Our target is a putative site-specific DNA endonuclease, possibly a single domain of it.

The target sequence: MKLETQWIVGFVEGTGCFHVSINPNLEARQSLLPEFSVVQHKKNVQILYALKTYFCCGVVQGDGNVMIYRVRNLNHLTKIIIPFFEKHLLKTKQRIAFQKFRTILLKMERKEYLTVEGFEKIKTLSKDLDANV

The starting binder: DLYNDVEDRFIKYFIVAALTNYDADDFDAIRPIYRKVVYKGFDGVSKEELEENMKKMDELIEEYEKELEEQ

All the structures here are modeled, so take every effect on binding as a prediction rather than a measurement.

We begin in the binder's first helix, where Leu19Phe is predicted to leave binding about as it is in the starting design. Leucine rests against the target's Trp7, and so does phenylalanine. Either large hydrophobic side chain seems able to cover that indole ring, and we keep the leucine.

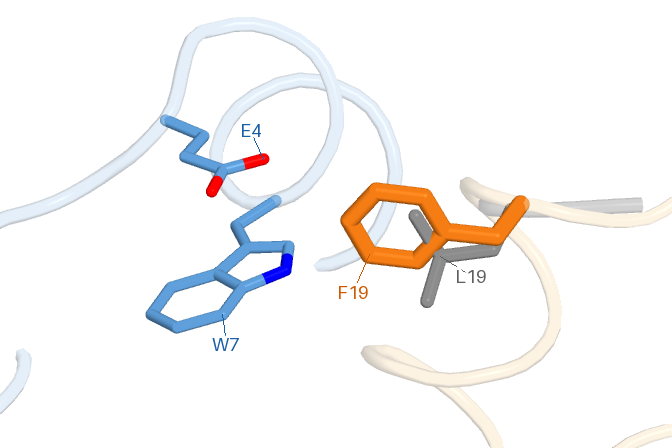
Leu19Phe near the target's Glu4 and Trp7, with the old side chain in gray, the new one in orange and target residues in blue. Only one of the repeated predictions is pictured each time, with dashes for its possible hydrogen bonds; some don't hold up in repeat predictions, and the text doesn't count them.

With Phe27Leu, in the second helix, predicted engagement of the target intensifies greatly. The phenylalanine lies against the target's Glu13, Gly14 and Thr92; leucine keeps Glu13 and Thr92 but lets go of Gly14. Meanwhile, the binder's Phe14 reaches the target's Gly10, and its Tyr34 reaches Gly14. A smaller side chain may let the helices settle more comfortably. This variant becomes the running best.

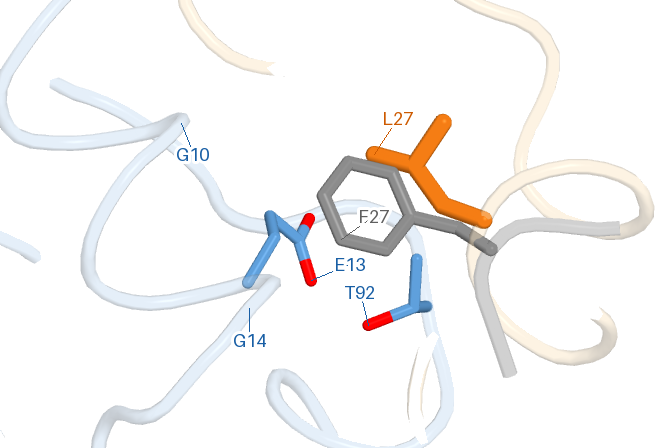
Phe27Leu beside the target's Gly10, Glu13, Gly14 and Thr92.

In our computational screen, Ala18Gly, in the first helix, is predicted to strengthen binding substantially. Both residues only graze the target's Gln6 and Gly10, so the local contacts say little. Further off, the binder's Tyr34 gains a hydrogen bond to the backbone of the target's Val39. Perhaps removing a methyl group relieves crowding and lets the binder reseat. We carry Gly18 forward alongside Leu27.

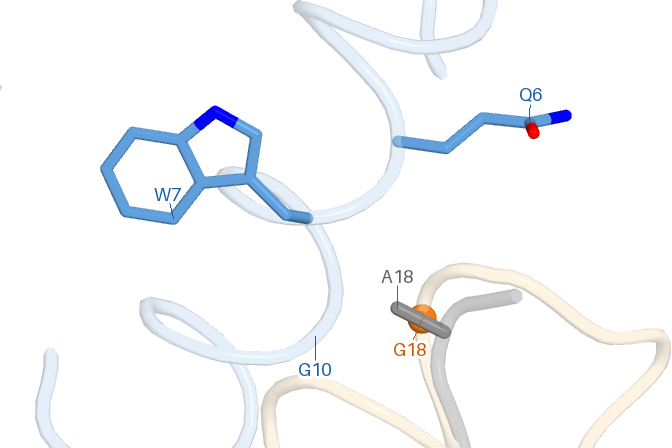
Ala18Gly with the target's Gln6, Trp7 and Gly10.

Against the running best, Ala24Val is predicted to give a poorer binder. This second-helix position touches the target's Lys91 and Thr92 with either residue, but the binder's Tyr22 loses its backbone hydrogen bond to Lys91. The branched valine probably nudges the adjoining loop away, so alanine stays.

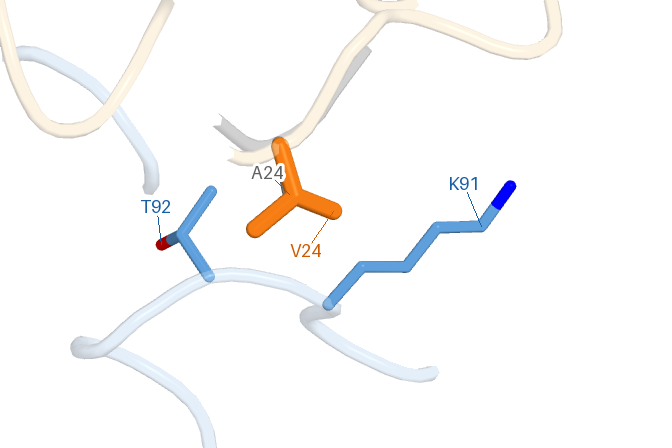
Ala24Val next to the target's Lys91 and Thr92.

Modeled engagement by the Leu27Ala variant wanes sharply. Where leucine meets the target's Glu13 and Thr92, alanine only brushes Thr92, and contacts along the binder's first helix rearrange. Together with the phenylalanine result, this suggests a space that needs filling with something of medium size. We keep Leu27.

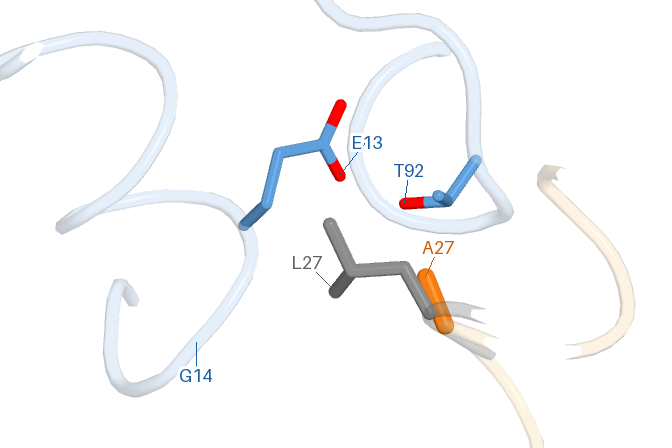
Leu27Ala facing the target's Glu13, Gly14 and Thr92.

Tyr34Phe, further along the second helix, is predicted to weaken binding. The ring still sits against the target's Thr15, but without the hydroxyl, the hydrogen bonds to the target's Gln40 and Val39 backbone disappear. Those bonds are the likely value of tyrosine here, and it stays.

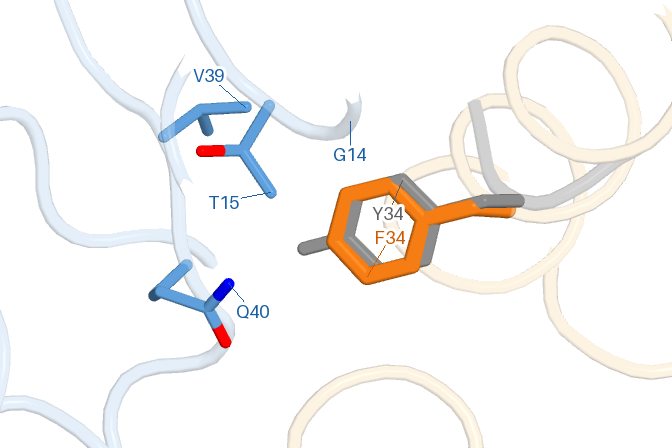
Tyr34Phe among the target's Gly14, Thr15, Val39 and Gln40.

Back in the first helix, Ile15Gly is predicted to yield a better binder. Isoleucine leans on the target's Trp7, which glycine hardly reaches. Elsewhere, the binder's Gly18 gains a backbone hydrogen bond to the target's Gln6, and its Val38 meets the target's Gln40. Glycine usually costs helix stability, but here losing bulk may allow a closer fit. Gly15 joins the running best.

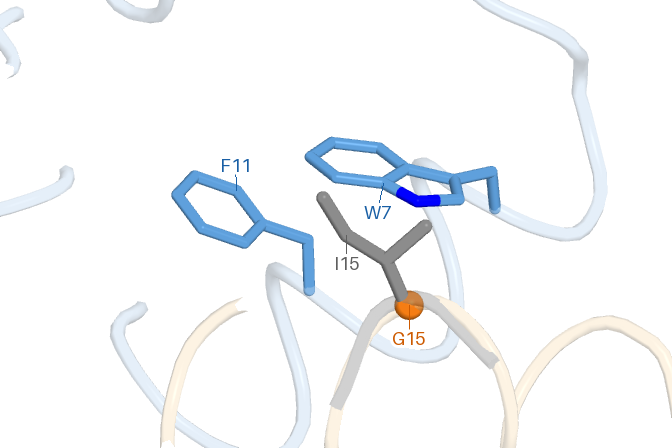
Ile15Gly opposite the target's Trp7 and Phe11.

With Arg31Lys, in the second helix, predicted engagement falls off steeply. Arginine forms a salt bridge with the target's Glu13, hydrogen-bonds to that residue's backbone and to Thr92, and touches Gly14 and Gln94. Lysine retains only the Gly14 contact. Charge alone seems insufficient: the broad guanidinium group can serve several partners in a way lysine's amine cannot. We keep arginine.

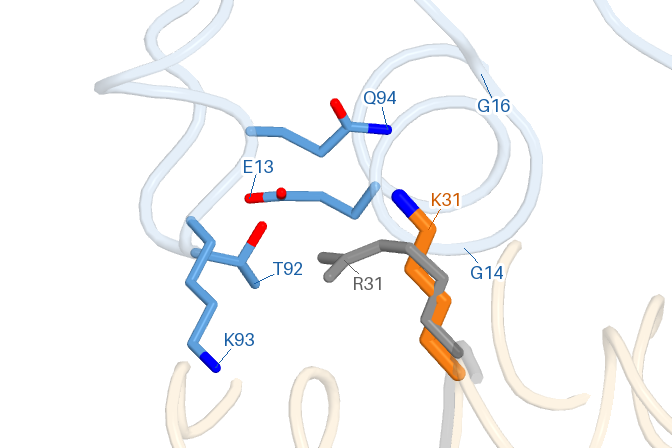
Arg31Lys with the target's Glu13, Gly14, Gly16, Thr92, Lys93 and Gln94.

In the loop between the binder's helices, our screen predicts that Tyr22His weakens binding. Tyrosine hydrogen-bonds to the target's Glu13 and lies along both Glu13 and Lys91. Histidine preserves just the backbone hydrogen bond to Lys91, and the binder's Arg31 also loses its salt bridge. The shorter ring probably cannot reach the glutamate, so Tyr22 remains.

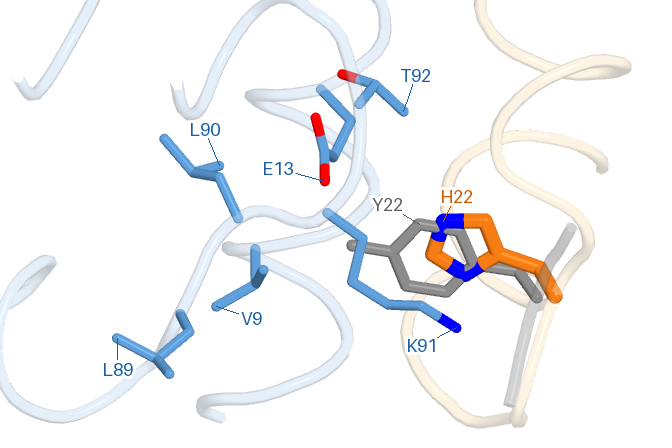
Tyr22His near the target's Val9, Glu13, Leu89, Leu90, Lys91 and Thr92.

Against the running best, Arg9Lys is predicted to leave the binder essentially unchanged. Neither residue at this first-helix position makes lasting contact with the target, which presumably explains why the same swap matters so much less than at position 31. We stay with arginine.

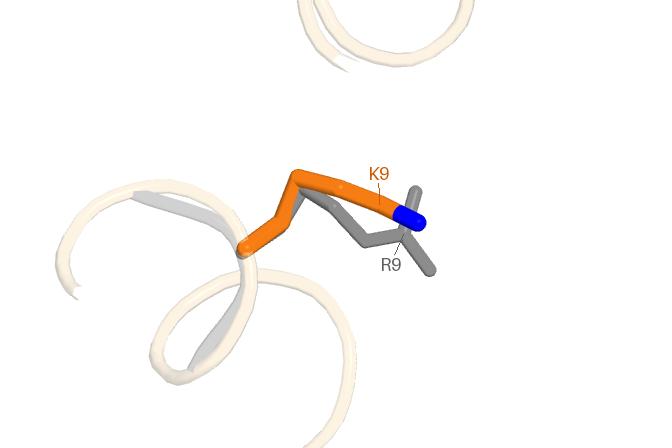
Arg9Lys, with no target residue close enough to draw.

Computed engagement by the Asp28Asn variant holds about steady. In the second helix, both side chains sit against the target's Thr92 and Lys93 and hydrogen-bond to the Lys93 backbone. The negative charge therefore looks dispensable, even beside a lysine, but the running best keeps Asp28.

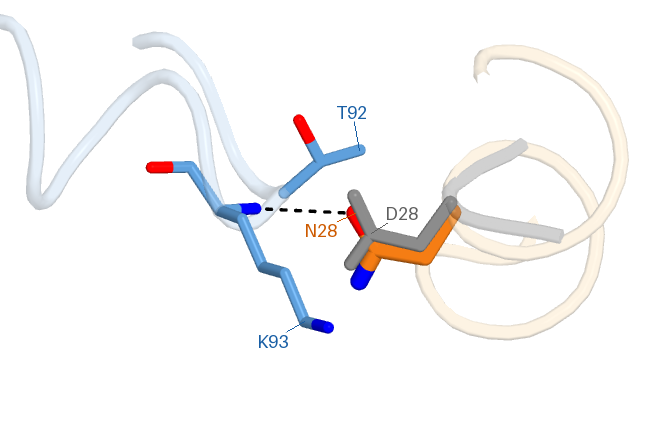
Asp28Asn beside the target's Thr92 and Lys93.

Phe14Leu, in the first helix, is predicted to weaken binding. Phenylalanine covers the target's Gly14 and Thr15, whereas leucine trades Thr15 for the target's Phe11. The binder's Ile11 and Val38 also lose touch with the target's Gln40, and its Tyr34 loses the bond to the Val39 backbone. A flat ring may suit the surface that a glycine leaves open, helping to seat those neighbors. Phenylalanine stays.

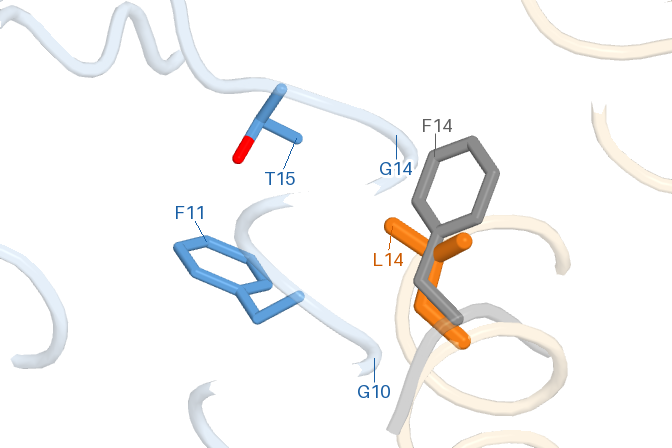
Phe14Leu against the target's Gly10, Phe11, Gly14 and Thr15.

Leu27Ile is predicted to make a binder about as good as the running best. Isoleucine touches the same target residues, Glu13 and Thr92, although the binder's Arg31 loses its salt bridge and its Glu7 gains one with the target's Lys43. Medium aliphatic bulk appears to matter more than where the chain branches. We retain leucine.

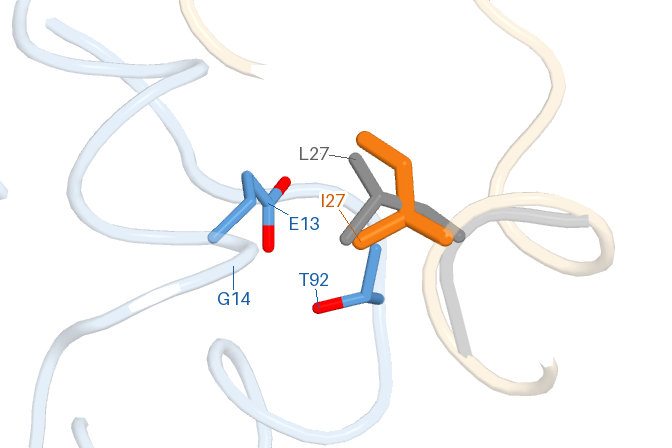
Leu27Ile alongside the target's Glu13, Gly14 and Thr92.

With Gly18Val, predicted engagement wanes drastically. The glycine backbone hydrogen-bonds to the target's Gln6; with valine, the binder cannot be placed reliably, so we have no new contacts to read. Since even alanine fares much worse than glycine, lack of room is the likely explanation. Gly18 is kept.

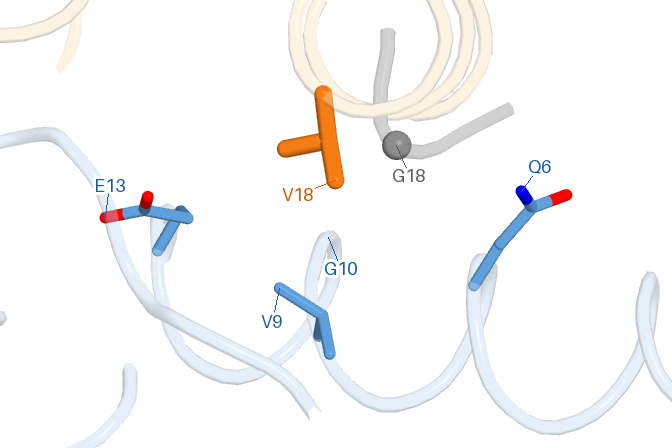
Gly18Val near the target's Gln6, Val9, Gly10 and Glu13.

In our screen, Val38Gly, in the second helix, is predicted to weaken binding severely. Valine nestles against the target's Val39 and Gln40, and the glycine variant gives no trustworthy bound arrangement. Removing the side chain may cost both a hydrophobic anchor and some helix stability, so valine remains.

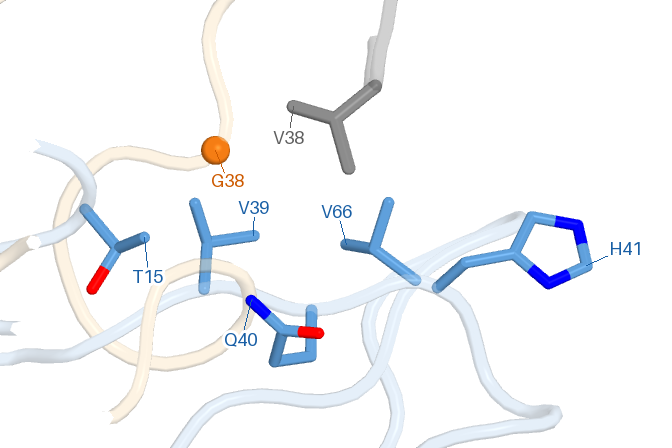
Val38Gly laid onto the earlier design's pose, with the target's Thr15, Val39, Gln40, His41 and Val66.

Against the running best, Leu19Ala is predicted to give a much poorer binder. Leucine spans the target's Gln6 and Trp7, while alanine touches only Trp7, and the neighboring Gly18 loses its hydrogen bond to Gln6. Given that phenylalanine is tolerated earlier on, this position seems to need substantial hydrophobic bulk. We keep Leu19.

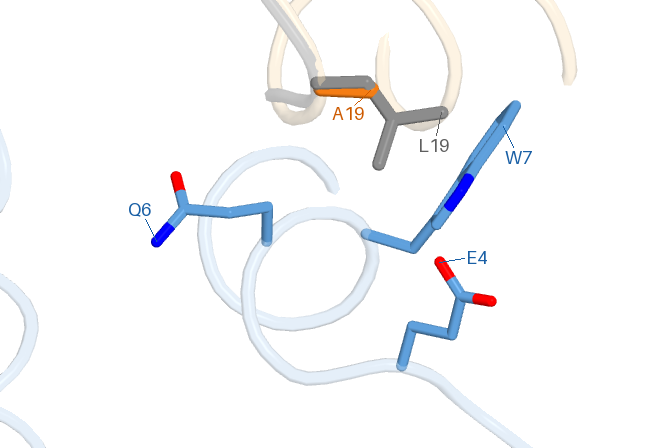
Leu19Ala by the target's Glu4, Gln6 and Trp7.

Modeled engagement by the Asp8Glu variant persists nearly unchanged. This first-helix aspartate forms a salt bridge with the target's Lys43, whereas the longer glutamate finds no stable partner. The bridge may be worth little, as is common for ion pairs exposed to water. Asp8 stays.

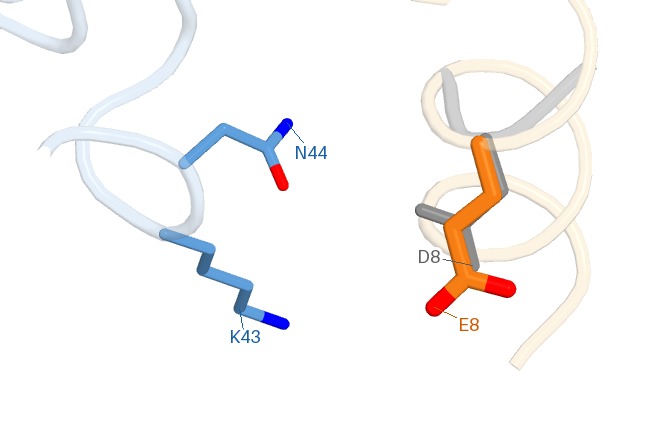
Asp8Glu near the target's Lys43 and Asn44.

Asp8Ala is predicted to leave binding about the same as well. Here the charge goes altogether, along with the bridge to the target's Lys43, which supports the idea that this pairing contributes little. The running best is unchanged.

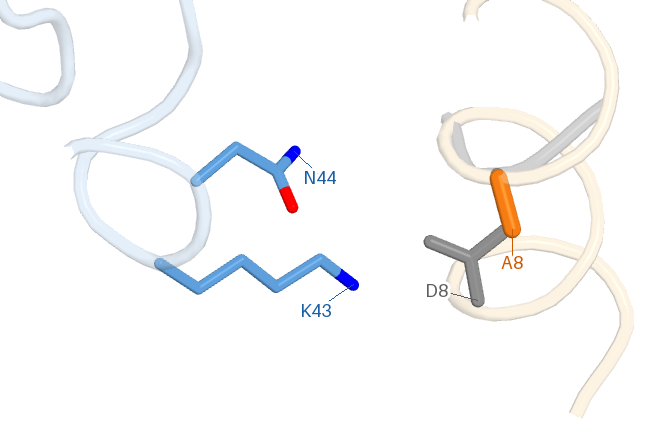
Asp8Ala near the target's Lys43 and Asn44.

Ala24Ser is predicted to leave us with a far poorer binder. Serine keeps alanine's contact with the target's Thr92 but loses Lys91. The binder's Asn21 also loses its hydrogen bond to Lys91, and its Arg31 the salt bridge to the target's Glu13. Considering valine too, this spot appears to want something both small and nonpolar, and alanine stays.

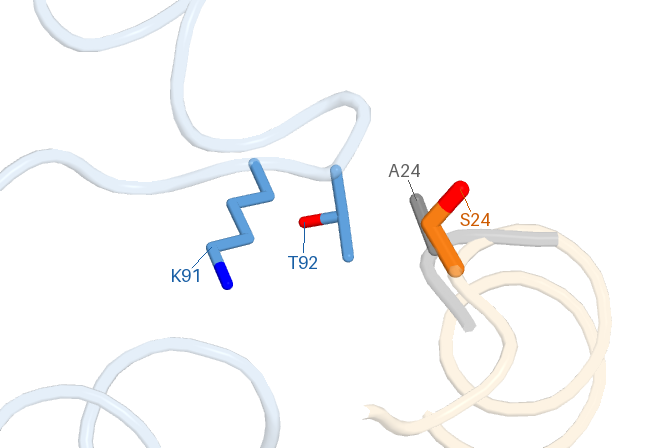
Ala24Ser next to the target's Lys91 and Thr92.

The best design overall thus carries Phe27Leu, Ala18Gly and Ile15Gly. It is predicted to bind far better than the starting design, with a confidently modeled interface.

Its sequence: DLYNDVEDRFIKYFGVAGLTNYDADDLDAIRPIYRKVVYKGFDGVSKEELEENMKKMDELIEEYEKELEEQ

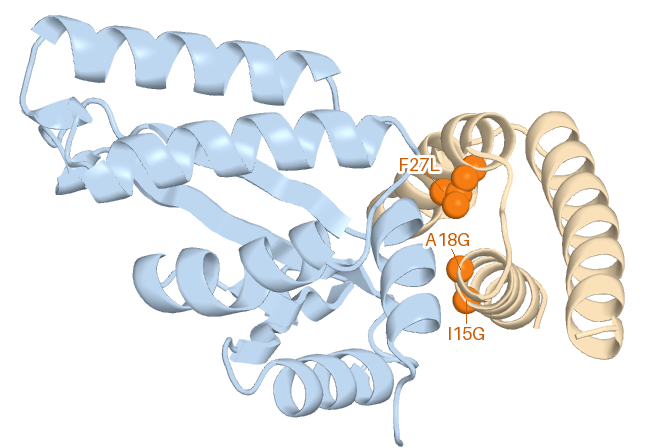
The whole final complex, with the target in pale blue, the binder in pale orange and the side chains that differ from the start as orange spheres.

So what does this target want? The predictions favor a close fit against its helical stretch from Gln6 to Thr15. On the binder's first helix, that means glycine at 15 and 18, an aromatic ring at 14, and a large hydrophobic residue at 19 to cover the target's Trp7. On the second helix, they favor alanine at 24, leucine or isoleucine at 27, and valine at 38 against the target's Val39 and Gln40.

The polar groups that seem to matter are the binder's Tyr22 and Arg31, which converge on the target's Glu13, and the Tyr34 hydroxyl, which reaches the target's Gln40 and Val39 backbone. The binder's Asp8, Arg9 and Asp28 tolerate the substitutions tried. The predictions argue against adding bulk at 18 or 24, putting serine at 24 or phenylalanine at 27, trimming away the side chains at 19, 27 or 38, and replacing the hydrogen-bonding residues at 22, 31 and 34 with near relatives that cannot reach the same partners.